Side-chain choices in a minibinder against UPF0122 protein SCHIN_v1c09610

The target is UPF0122 protein SCHIN_v1c09610, from Spiroplasma.

Target sequence: MSNIDKTIENNQLYDYYKNLLTEKQRSYFELYFFEDLTLQEISEEFDVSRNAVHDSINKTINILNDLESKLKIKQKNEFIKENLEKLKDNKMSISEFYDLIEGEL

Starting binder sequence: SSAGKSTPEDEAKDKKTTKELQKMIAKVKKEPNSEIRRLKKLAIVLQILRFILKRYLRTGDEEETKKIAISLLEKLMA

Structure prediction before any mutation:
């Protein structure tokens, strides 16, 4: 997976799980990924070291990936959406759709 | 030719169930906590699936059942 693809994936996981993070974790993540501040700029804003900001962001990414690995909410929602499109396009019977979605959930 | 036929009582019950599912969909879309909202959506998907399976087994009408499923799931997943 490319670095761009990992960034997109992490931002999607953030949308699914952000309310399970601390306020500080949300603030650093959003400033870095959504507002495009550098680690140095964030560190100055919060009066902490650049390394502390970097470590917090990496820990947040690890927490997001761990949550998705256990709960799979993003994977399940995407699976439903994908197969709903197949149902709409007559590429799947209603019985096949039922079996696939029930099995994934 | 051997497709099942719904009684008026069956259709009235299904109409009531559809209205209840639509209310659940509307309520979950108002849930402000994104994690709770998405988990509730998955639970509602299972209820929709159970409903459409029961209806399909009774009526044998695949195209009508697909339309009902698509209508409810599109609203839920939007």
């Amino acid at each position: 997976m490319s670095n761009i693809d990992k960034t997109i994936e992490n931002n999607q996981l953030y949308d699914y799980y952000k309310n399970l993070l601390t306020e500080k974790q949300r603030s650093y993540f959003e400033l870095y990924f959504f507002e495009d501040l550098t680690l140095q700029e964030i560190s100055e804003e919060f009066d902490v070291s650049r390394n502390a900001v970097h470590d917090s962001i990496n820990k947040t990414i690890n927490i997001l990936n761990d949550l998705e690995s256990k709960l799979k909410i993003k994977q399940k929602n995407e699976f439903i959406k994908e197969n709903l499109e197949k149902l709409k396009d007559n590429k799947m019977s209603i019985s096949e759709f039922y079996d696939l979605i029930e099995g994934e959930l | 030719s051997s497709a099942g036929k719904s009684t008026p009582e069956d259709e009235a019950k299904d109409k009531k169930t559809t209205k209840e599912l639509q209310k659940m969909i509307a309520k979950v879309k108002k849930e402000p906590n994104s994690e709770i909202r998405r988990l509730k959506k998955l639970a509602i998907v299972l209820q929709i699936l159970r409903f459409i399976l029961k209806r399909y087994l009774r009526t044998g009408d695949e195209e009508e059942t697909k339309k009902i499923a698509i209508s409810l799931l599109e609203k839920l997943m939007a």

All structures and effects on binding described here are computed predictions, not measurements.

Problem 1. Are the binder mutations V45Y and L49F likely to harm binding?

Solution. Yes, predicted binding is far worse, so the starting design remains the incumbent, the best design so far. In the binder's second helix, V45 rests against target I80 and L105, and L49 against target F97, Y98 and I101. The variant cannot be placed reliably on the target, so its contacts are unknown. One or both rings may be too bulky.

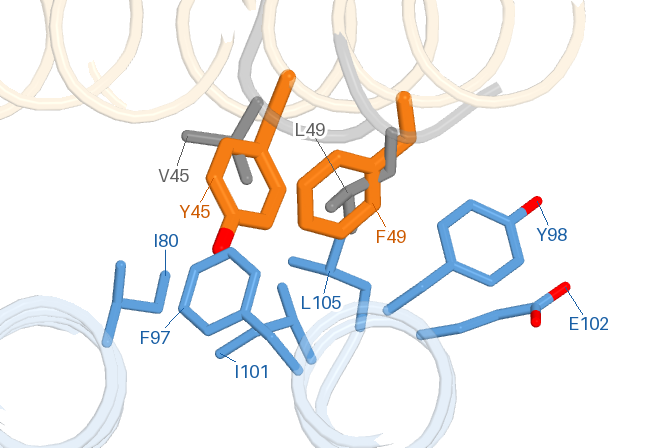
V45Y and L49F near target I80, F97, Y98, I101 and L105, with old side chains gray, new ones orange and target residues blue. Throughout, dashed lines are the polar contacts of just the one model drawn; the discussion ignores those that don't recur across predictions.

Problem 2. Should we worry that L73Y might wreck binding?

Solution. Yes, binding is predicted to worsen greatly, and the mutation is dropped. L73, in the binder's third helix, lies against target L84 and F97, whereas tyrosine yields no dependable model of the complex. Its polar hydroxyl may be hard to accommodate in this greasy patch.

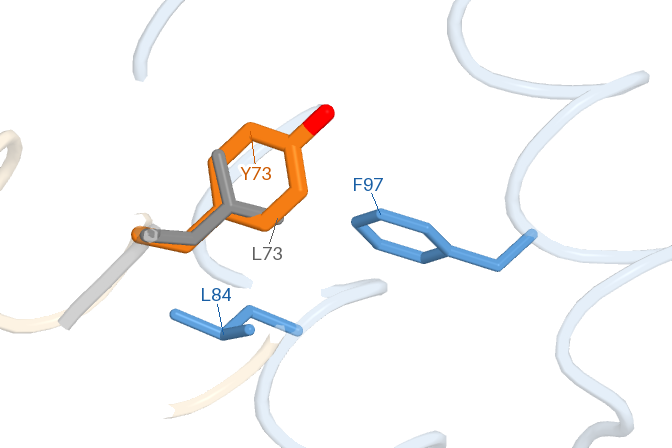
L73Y beside target L84 and F97.

Problem 3. Is the E35V variant a stronger binder than the incumbent?

Solution. Yes, it is predicted to be far stronger and becomes the incumbent. In the binder's second helix, E35 touches target Y16, Y17, N19 and L20, with hydrogen bonds to N19 and the backbone from K18 to L20. Valine simply packs against target Y17 and L20, while binder S34 trades a hydrogen bond to the target's D15 backbone for bonds to N19 and the Y16 backbone. This patch probably suits a compact hydrophobic group better than a charge that must shed water.

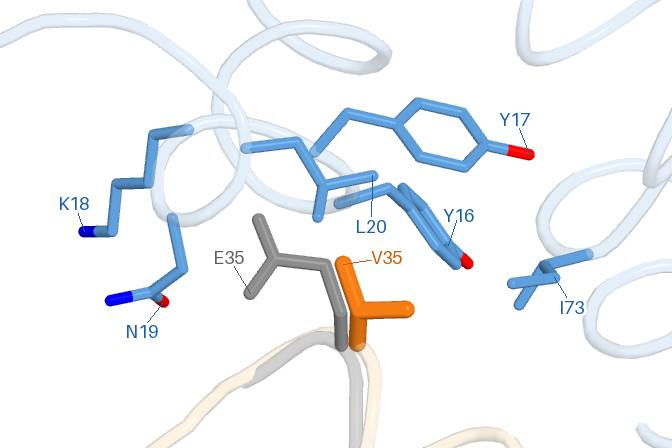
E35V among target Y16, Y17, K18, N19, L20 and I73.

Problem 4. Which better describes the variant with P32L and V35I: stronger than the incumbent, or weaker?

Solution. Much weaker, by prediction, so neither is kept. In a binder loop, P32 only grazes target N19, while L32 reaches target L20. I35 retains valine's contacts and adds target I73, but binder N33 leaves target N19 and binder S34 loses some hydrogen bonds. The larger side chains may displace this stretch, though neither can be blamed alone.

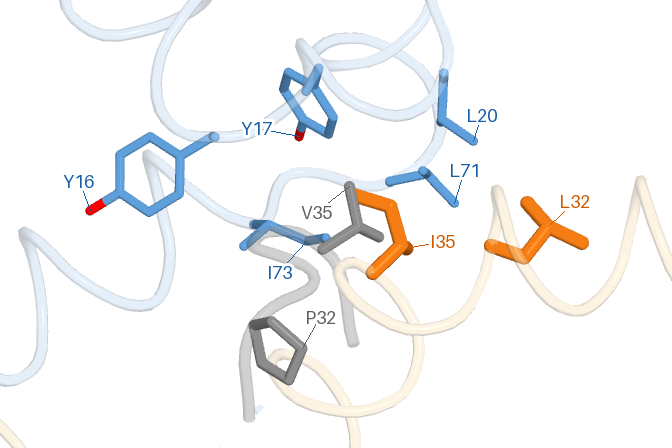
P32L and V35I near target Y16, Y17, L20, L71 and I73.

Problem 5. Are Y56L, K66Q and L73S together likely to be harmful?

Solution. Yes, the predicted harm is large, and the incumbent stands. Binder position 56 still meets target I94. In the third helix, Q66 gives up lysine's contacts with target S93, I94 and the M92 backbone, hydrogen bonding instead to N90 and the L87 backbone. Binder S73 keeps target L84 but loses F97. Reduced hydrophobic packing along this helix is a plausible cause.

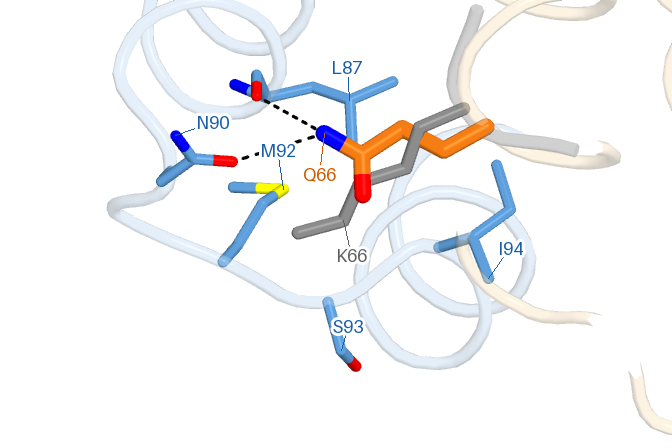
K66Q beside target L87, N90, M92, S93 and I94.

Problem 6. Is there reason to fear that L42F and L49V will spoil binding?

Solution. No, they are predicted to enhance it, and both join the incumbent. In the binder's second helix, L42 touches only target K76, whereas F42 spreads across I73, K76, N77, I80 and L105. V49 retains leucine's partners, and binder R50 gains a salt bridge to target E102. The ring probably fills unused space, although this trial does not separate the mutations.

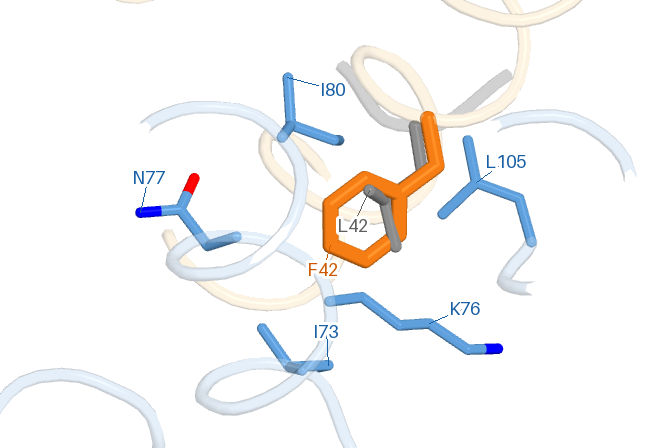
L42F among target I73, K76, N77, I80 and L105.

Problem 7. Do I70S and E74D make a stronger binder than the incumbent?

Solution. No, modelled binding is weaker, and both are discarded. In the binder's third helix, I70 covers target L87 and K88, but serine reaches only K88. D74 preserves the salt bridge to target K88, yet loses glutamate's packing there and sits near the like charge of target E85. Thinner packing and repulsion could both contribute.

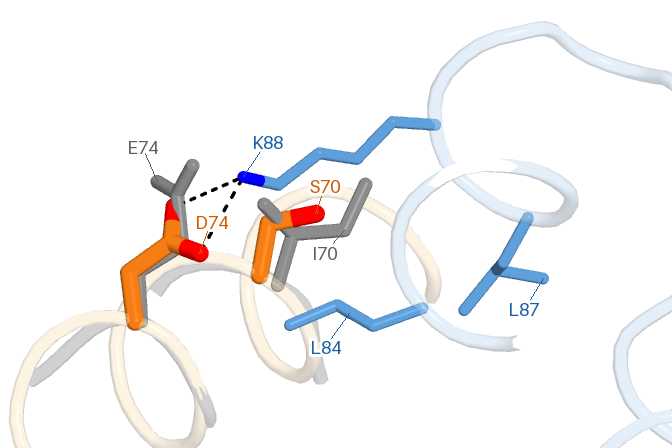
I70S and E74D near target L84, L87 and K88.

Problem 8. Is the L46K variant better described as stronger or weaker than the incumbent?

Solution. Neither; predicted binding is equivalent, and the incumbent stays. L46, in the binder's second helix, leans on target E102 and L105, and lysine keeps only L105. Its long carbon chain may stand in adequately for leucine.

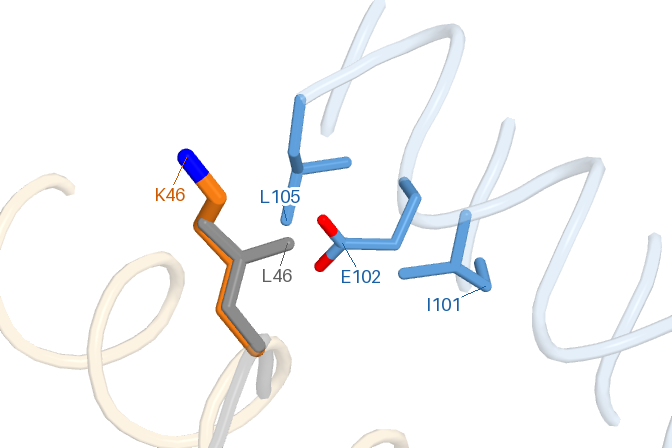
L46K beside target I101, E102 and L105.

Problem 9. Are R50D and L73G likely to damage binding?

Solution. Yes, the computed loss is large, so neither is retained. Binder D50 gives up the salt bridge to target E102 and merely brushes Y98. Binder G73 loses target F97 and scarcely reaches L84. Glycine removes a hydrophobic side chain and tends to destabilize helices, which makes it a suspect, but this trial alone cannot divide the blame.

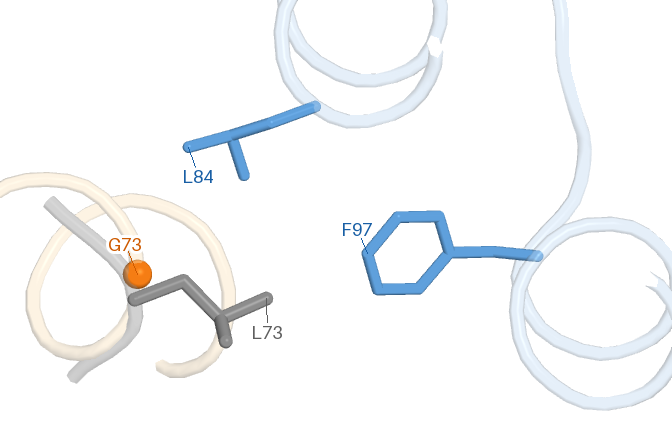
L73G beside target L84 and F97.

Problem 10. Should we worry about combining R38Q, R50V and I70H?

Solution. Yes, binding is predicted to worsen, and the incumbent holds. In the binder's second helix, Q38 keeps arginine's packing against target Y16 and I73 and its hydrogen bond to N77. V50 forfeits the bridge to target E102, while H70 adds target L84 and a hydrogen bond to the K88 backbone. Some packing disappears elsewhere, but the contacts point to no clear cause.

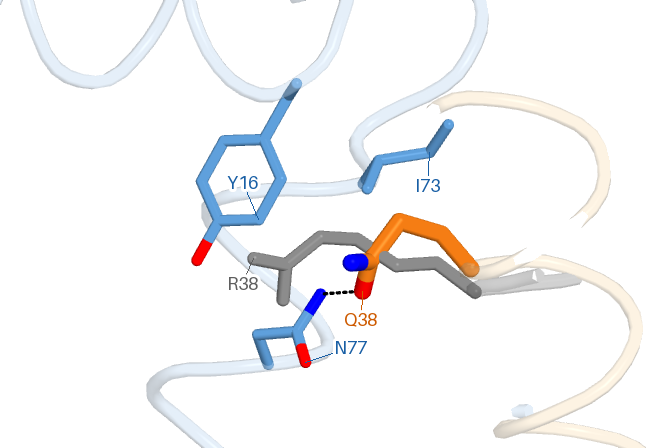
R38Q near target Y16, I73 and N77.

Problem 11. Is the variant with V35L, L46H and E74Q stronger than the incumbent?

Solution. No, it is predicted to be weaker and is set aside. Binder L35 adds target I73, and H46 adds target I101 and a hydrogen bond to E102. Binder Q74 still touches target K88 but cannot form a salt bridge. The lost charge pair, or a poorer fit at 35 or 46, may outweigh the added contacts.

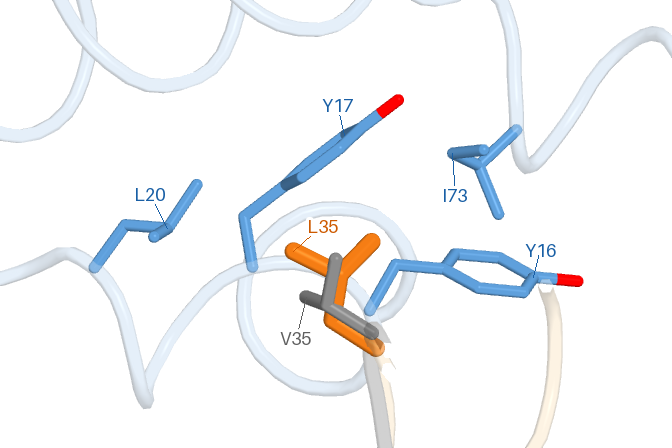
V35L among target Y16, Y17, L20 and I73.

Problem 12. Which describes the F42P variant, stronger than the incumbent or weaker?

Solution. Weaker in the prediction, so F42 stays. Proline keeps target K76 and L105 but loses I73, N77 and I80. It also lacks the backbone hydrogen bond donor that a helix uses, and a distortion might explain why binder N33 and S34 lose contacts too.

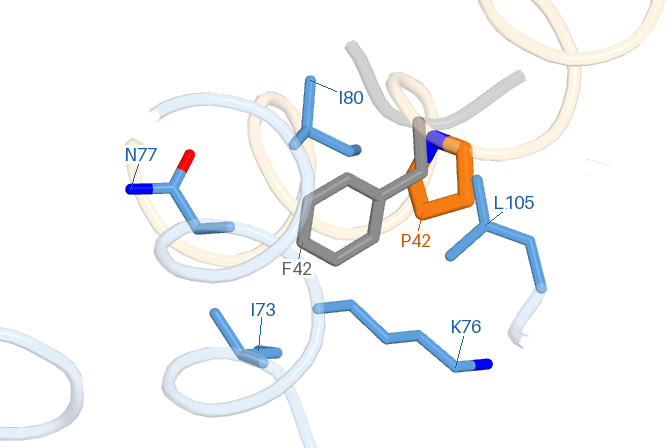
F42P among target I73, K76, N77, I80 and L105.

Problem 13. Are S34A, R38N and L46K likely to be harmful?

Solution. No, they are predicted to be beneficial, and this variant becomes the incumbent. Binder A34 replaces serine's hydrogen bonds with packing against target Y16, and N38 keeps arginine's partners. K46 leaves target E102 but holds L105 and hydrogen bonds to its backbone. Nearby, binder K41 gains a hydrogen bond to target N77. Since L46K alone is neutral, the shorter side chains at 34 and 38 may help, though neither is tested alone.

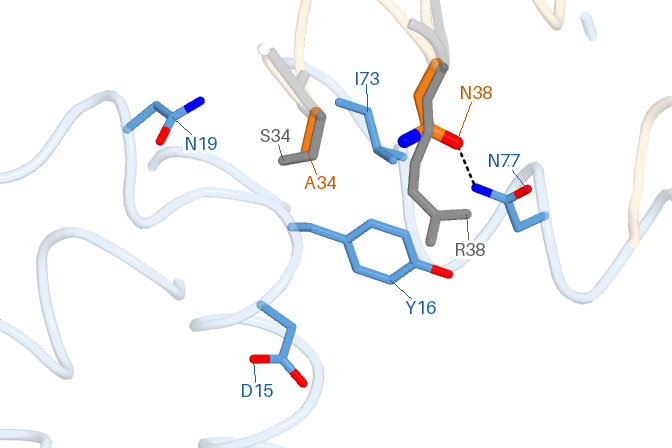
S34A and R38N near target D15, Y16, N19, I73 and N77.

Problem 14. Should we fear that K41G and L73F will ruin binding?

Solution. No, predicted binding hardly moves, and the incumbent is unchanged. Binder G41 loses the hydrogen bond to target N77, while F73 keeps target L84 and F97 and adds I80. Unless the effects cancel, a ring fits here, which suggests that tyrosine's difficulty in trial 2 lies in its hydroxyl.

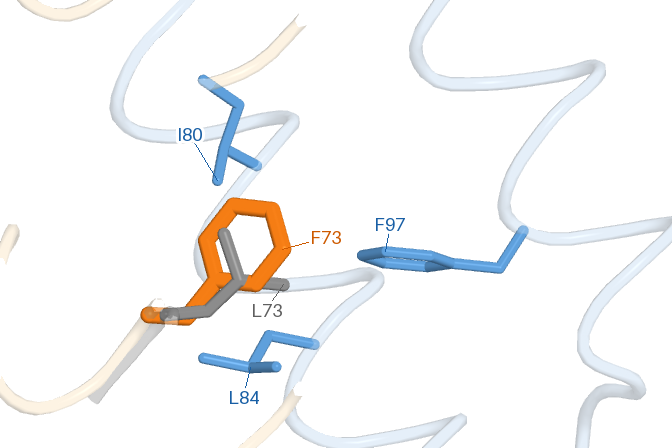
L73F beside target I80, L84 and F97.

Problem 15. Do K41R, L53H and I70V give a stronger binder than the incumbent?

Solution. No, modelled binding is equivalent, and none is adopted. Binder R41 still hydrogen bonds to target N77, and H53, farther along the second helix, meets target Y98 as leucine does. Binder V70 loses target L87 but keeps K88. The replacements seem to preserve enough of each role.

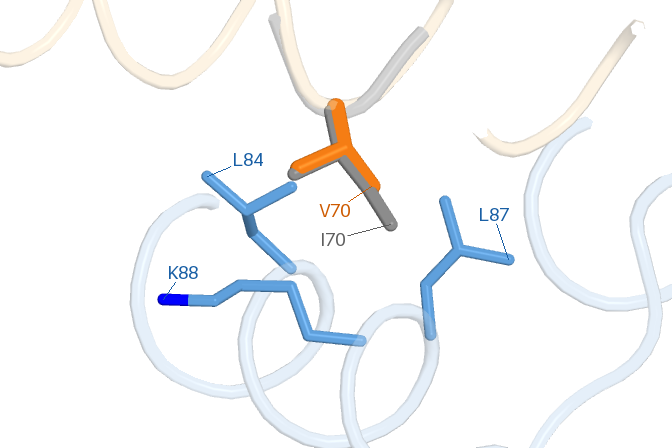
I70V near target L84, L87 and K88.

Problem 16. Is the variant with K41M, F42D and E74I stronger or weaker than the incumbent?

Solution. Far weaker, as computed, and it is dropped. Binder M41 cannot hydrogen bond to target N77, and I74 loses the salt bridge to target K88. Of the ring's target partners, D42 retains only L105. A short, charged group in that largely hydrophobic site is probably costly, although the other mutations may contribute.

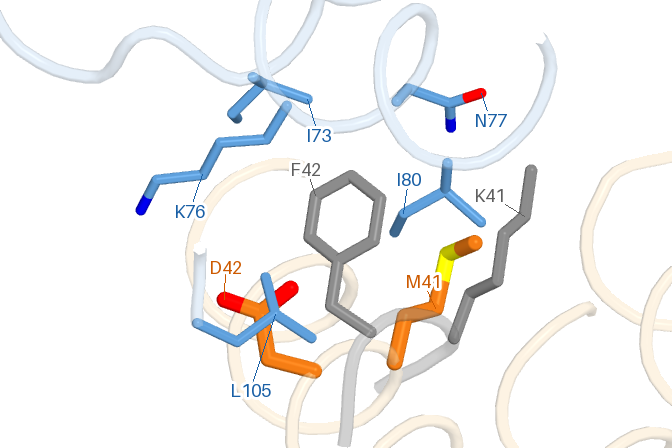
K41M and F42D near target I73, K76, N77, I80 and L105.

Problem 17. Is R50D alone likely to harm binding?

Solution. No, it is predicted to be neutral, and the incumbent keeps R50. Aspartate again loses the salt bridge to target E102 and only skims Y98. That bridge appears dispensable, perhaps because water satisfies the charges. This points to L73G as the main cause in trial 9, although the incumbent differs.

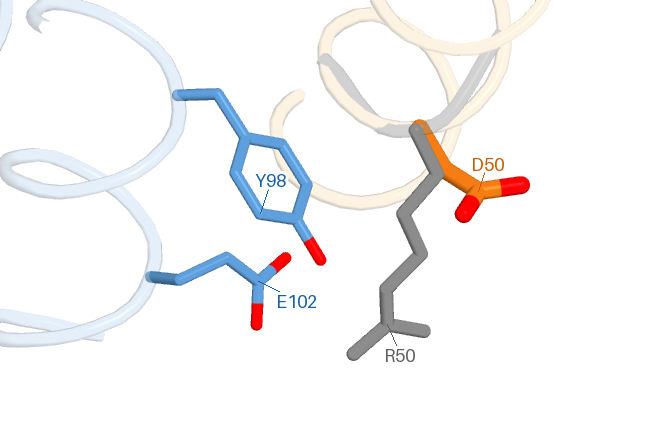
R50D beside target Y98 and E102.

Problem 18. Should we worry that K41Q and I70M might undermine binding?

Solution. No, they seem to leave predicted binding alone, and neither is carried forward. Binder Q41 loses target N77 and finds no lasting partner. M70 keeps target K88 and exchanges L87 for L84, suggesting that another nonpolar side chain can serve here.

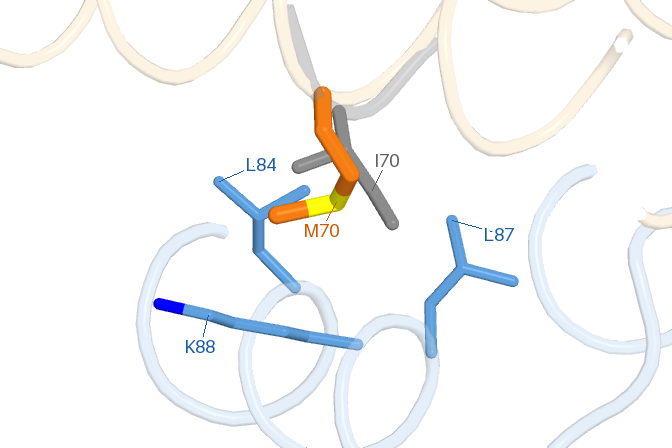
I70M near target L84, L87 and K88.

The best design overall comes from trial 13. It carries S34A, E35V, R38N, L42F, L46K and L49V, has a confidently modelled interface, and is predicted to bind far better than the start.

Final binder sequence: SSAGKSTPEDEAKDKKTTKELQKMIAKVKKEPNAVIRNLKKFAIVKQIVRFILKRYLRTGDEEETKKIAISLLEKLMA

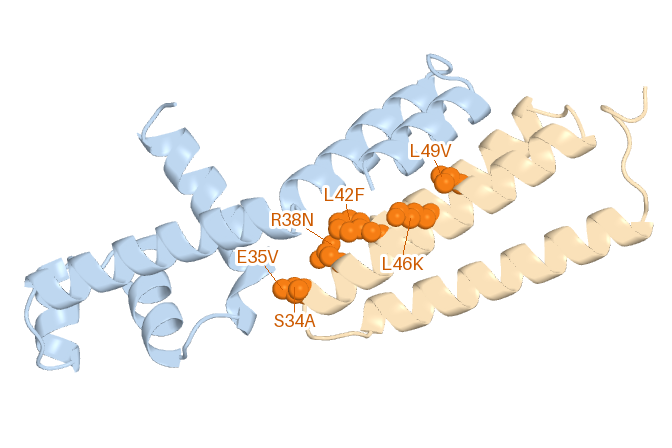
The final complex, with the target pale blue, the binder pale orange and side chains that differ from the start as orange spheres.

The predictions favor an interface carried by hydrophobic side chains on the binder's second and third helices. Position 35 suits a compact valine against target Y17 and L20, and 42 suits phenylalanine spanning target I73, I80 and L105. Position 73 favors leucine, and apparently accepts phenylalanine, against target L84 and F97. Valines serve at binder 45 and 49, as do a nonpolar residue at 70 and glutamate at 74, facing target K88. Binder A34, N38 and K46 are favored as a set, while the polar contacts at 41 and 50 appear optional.

The predictions disfavor glutamate at binder 35, proline at 42 and tyrosine at 73. Less certainly, because the mutations come in combinations, they also argue against enlarging V35, placing rings at both 45 and 49, putting aspartate at 42, or shrinking 73 to serine or glycine.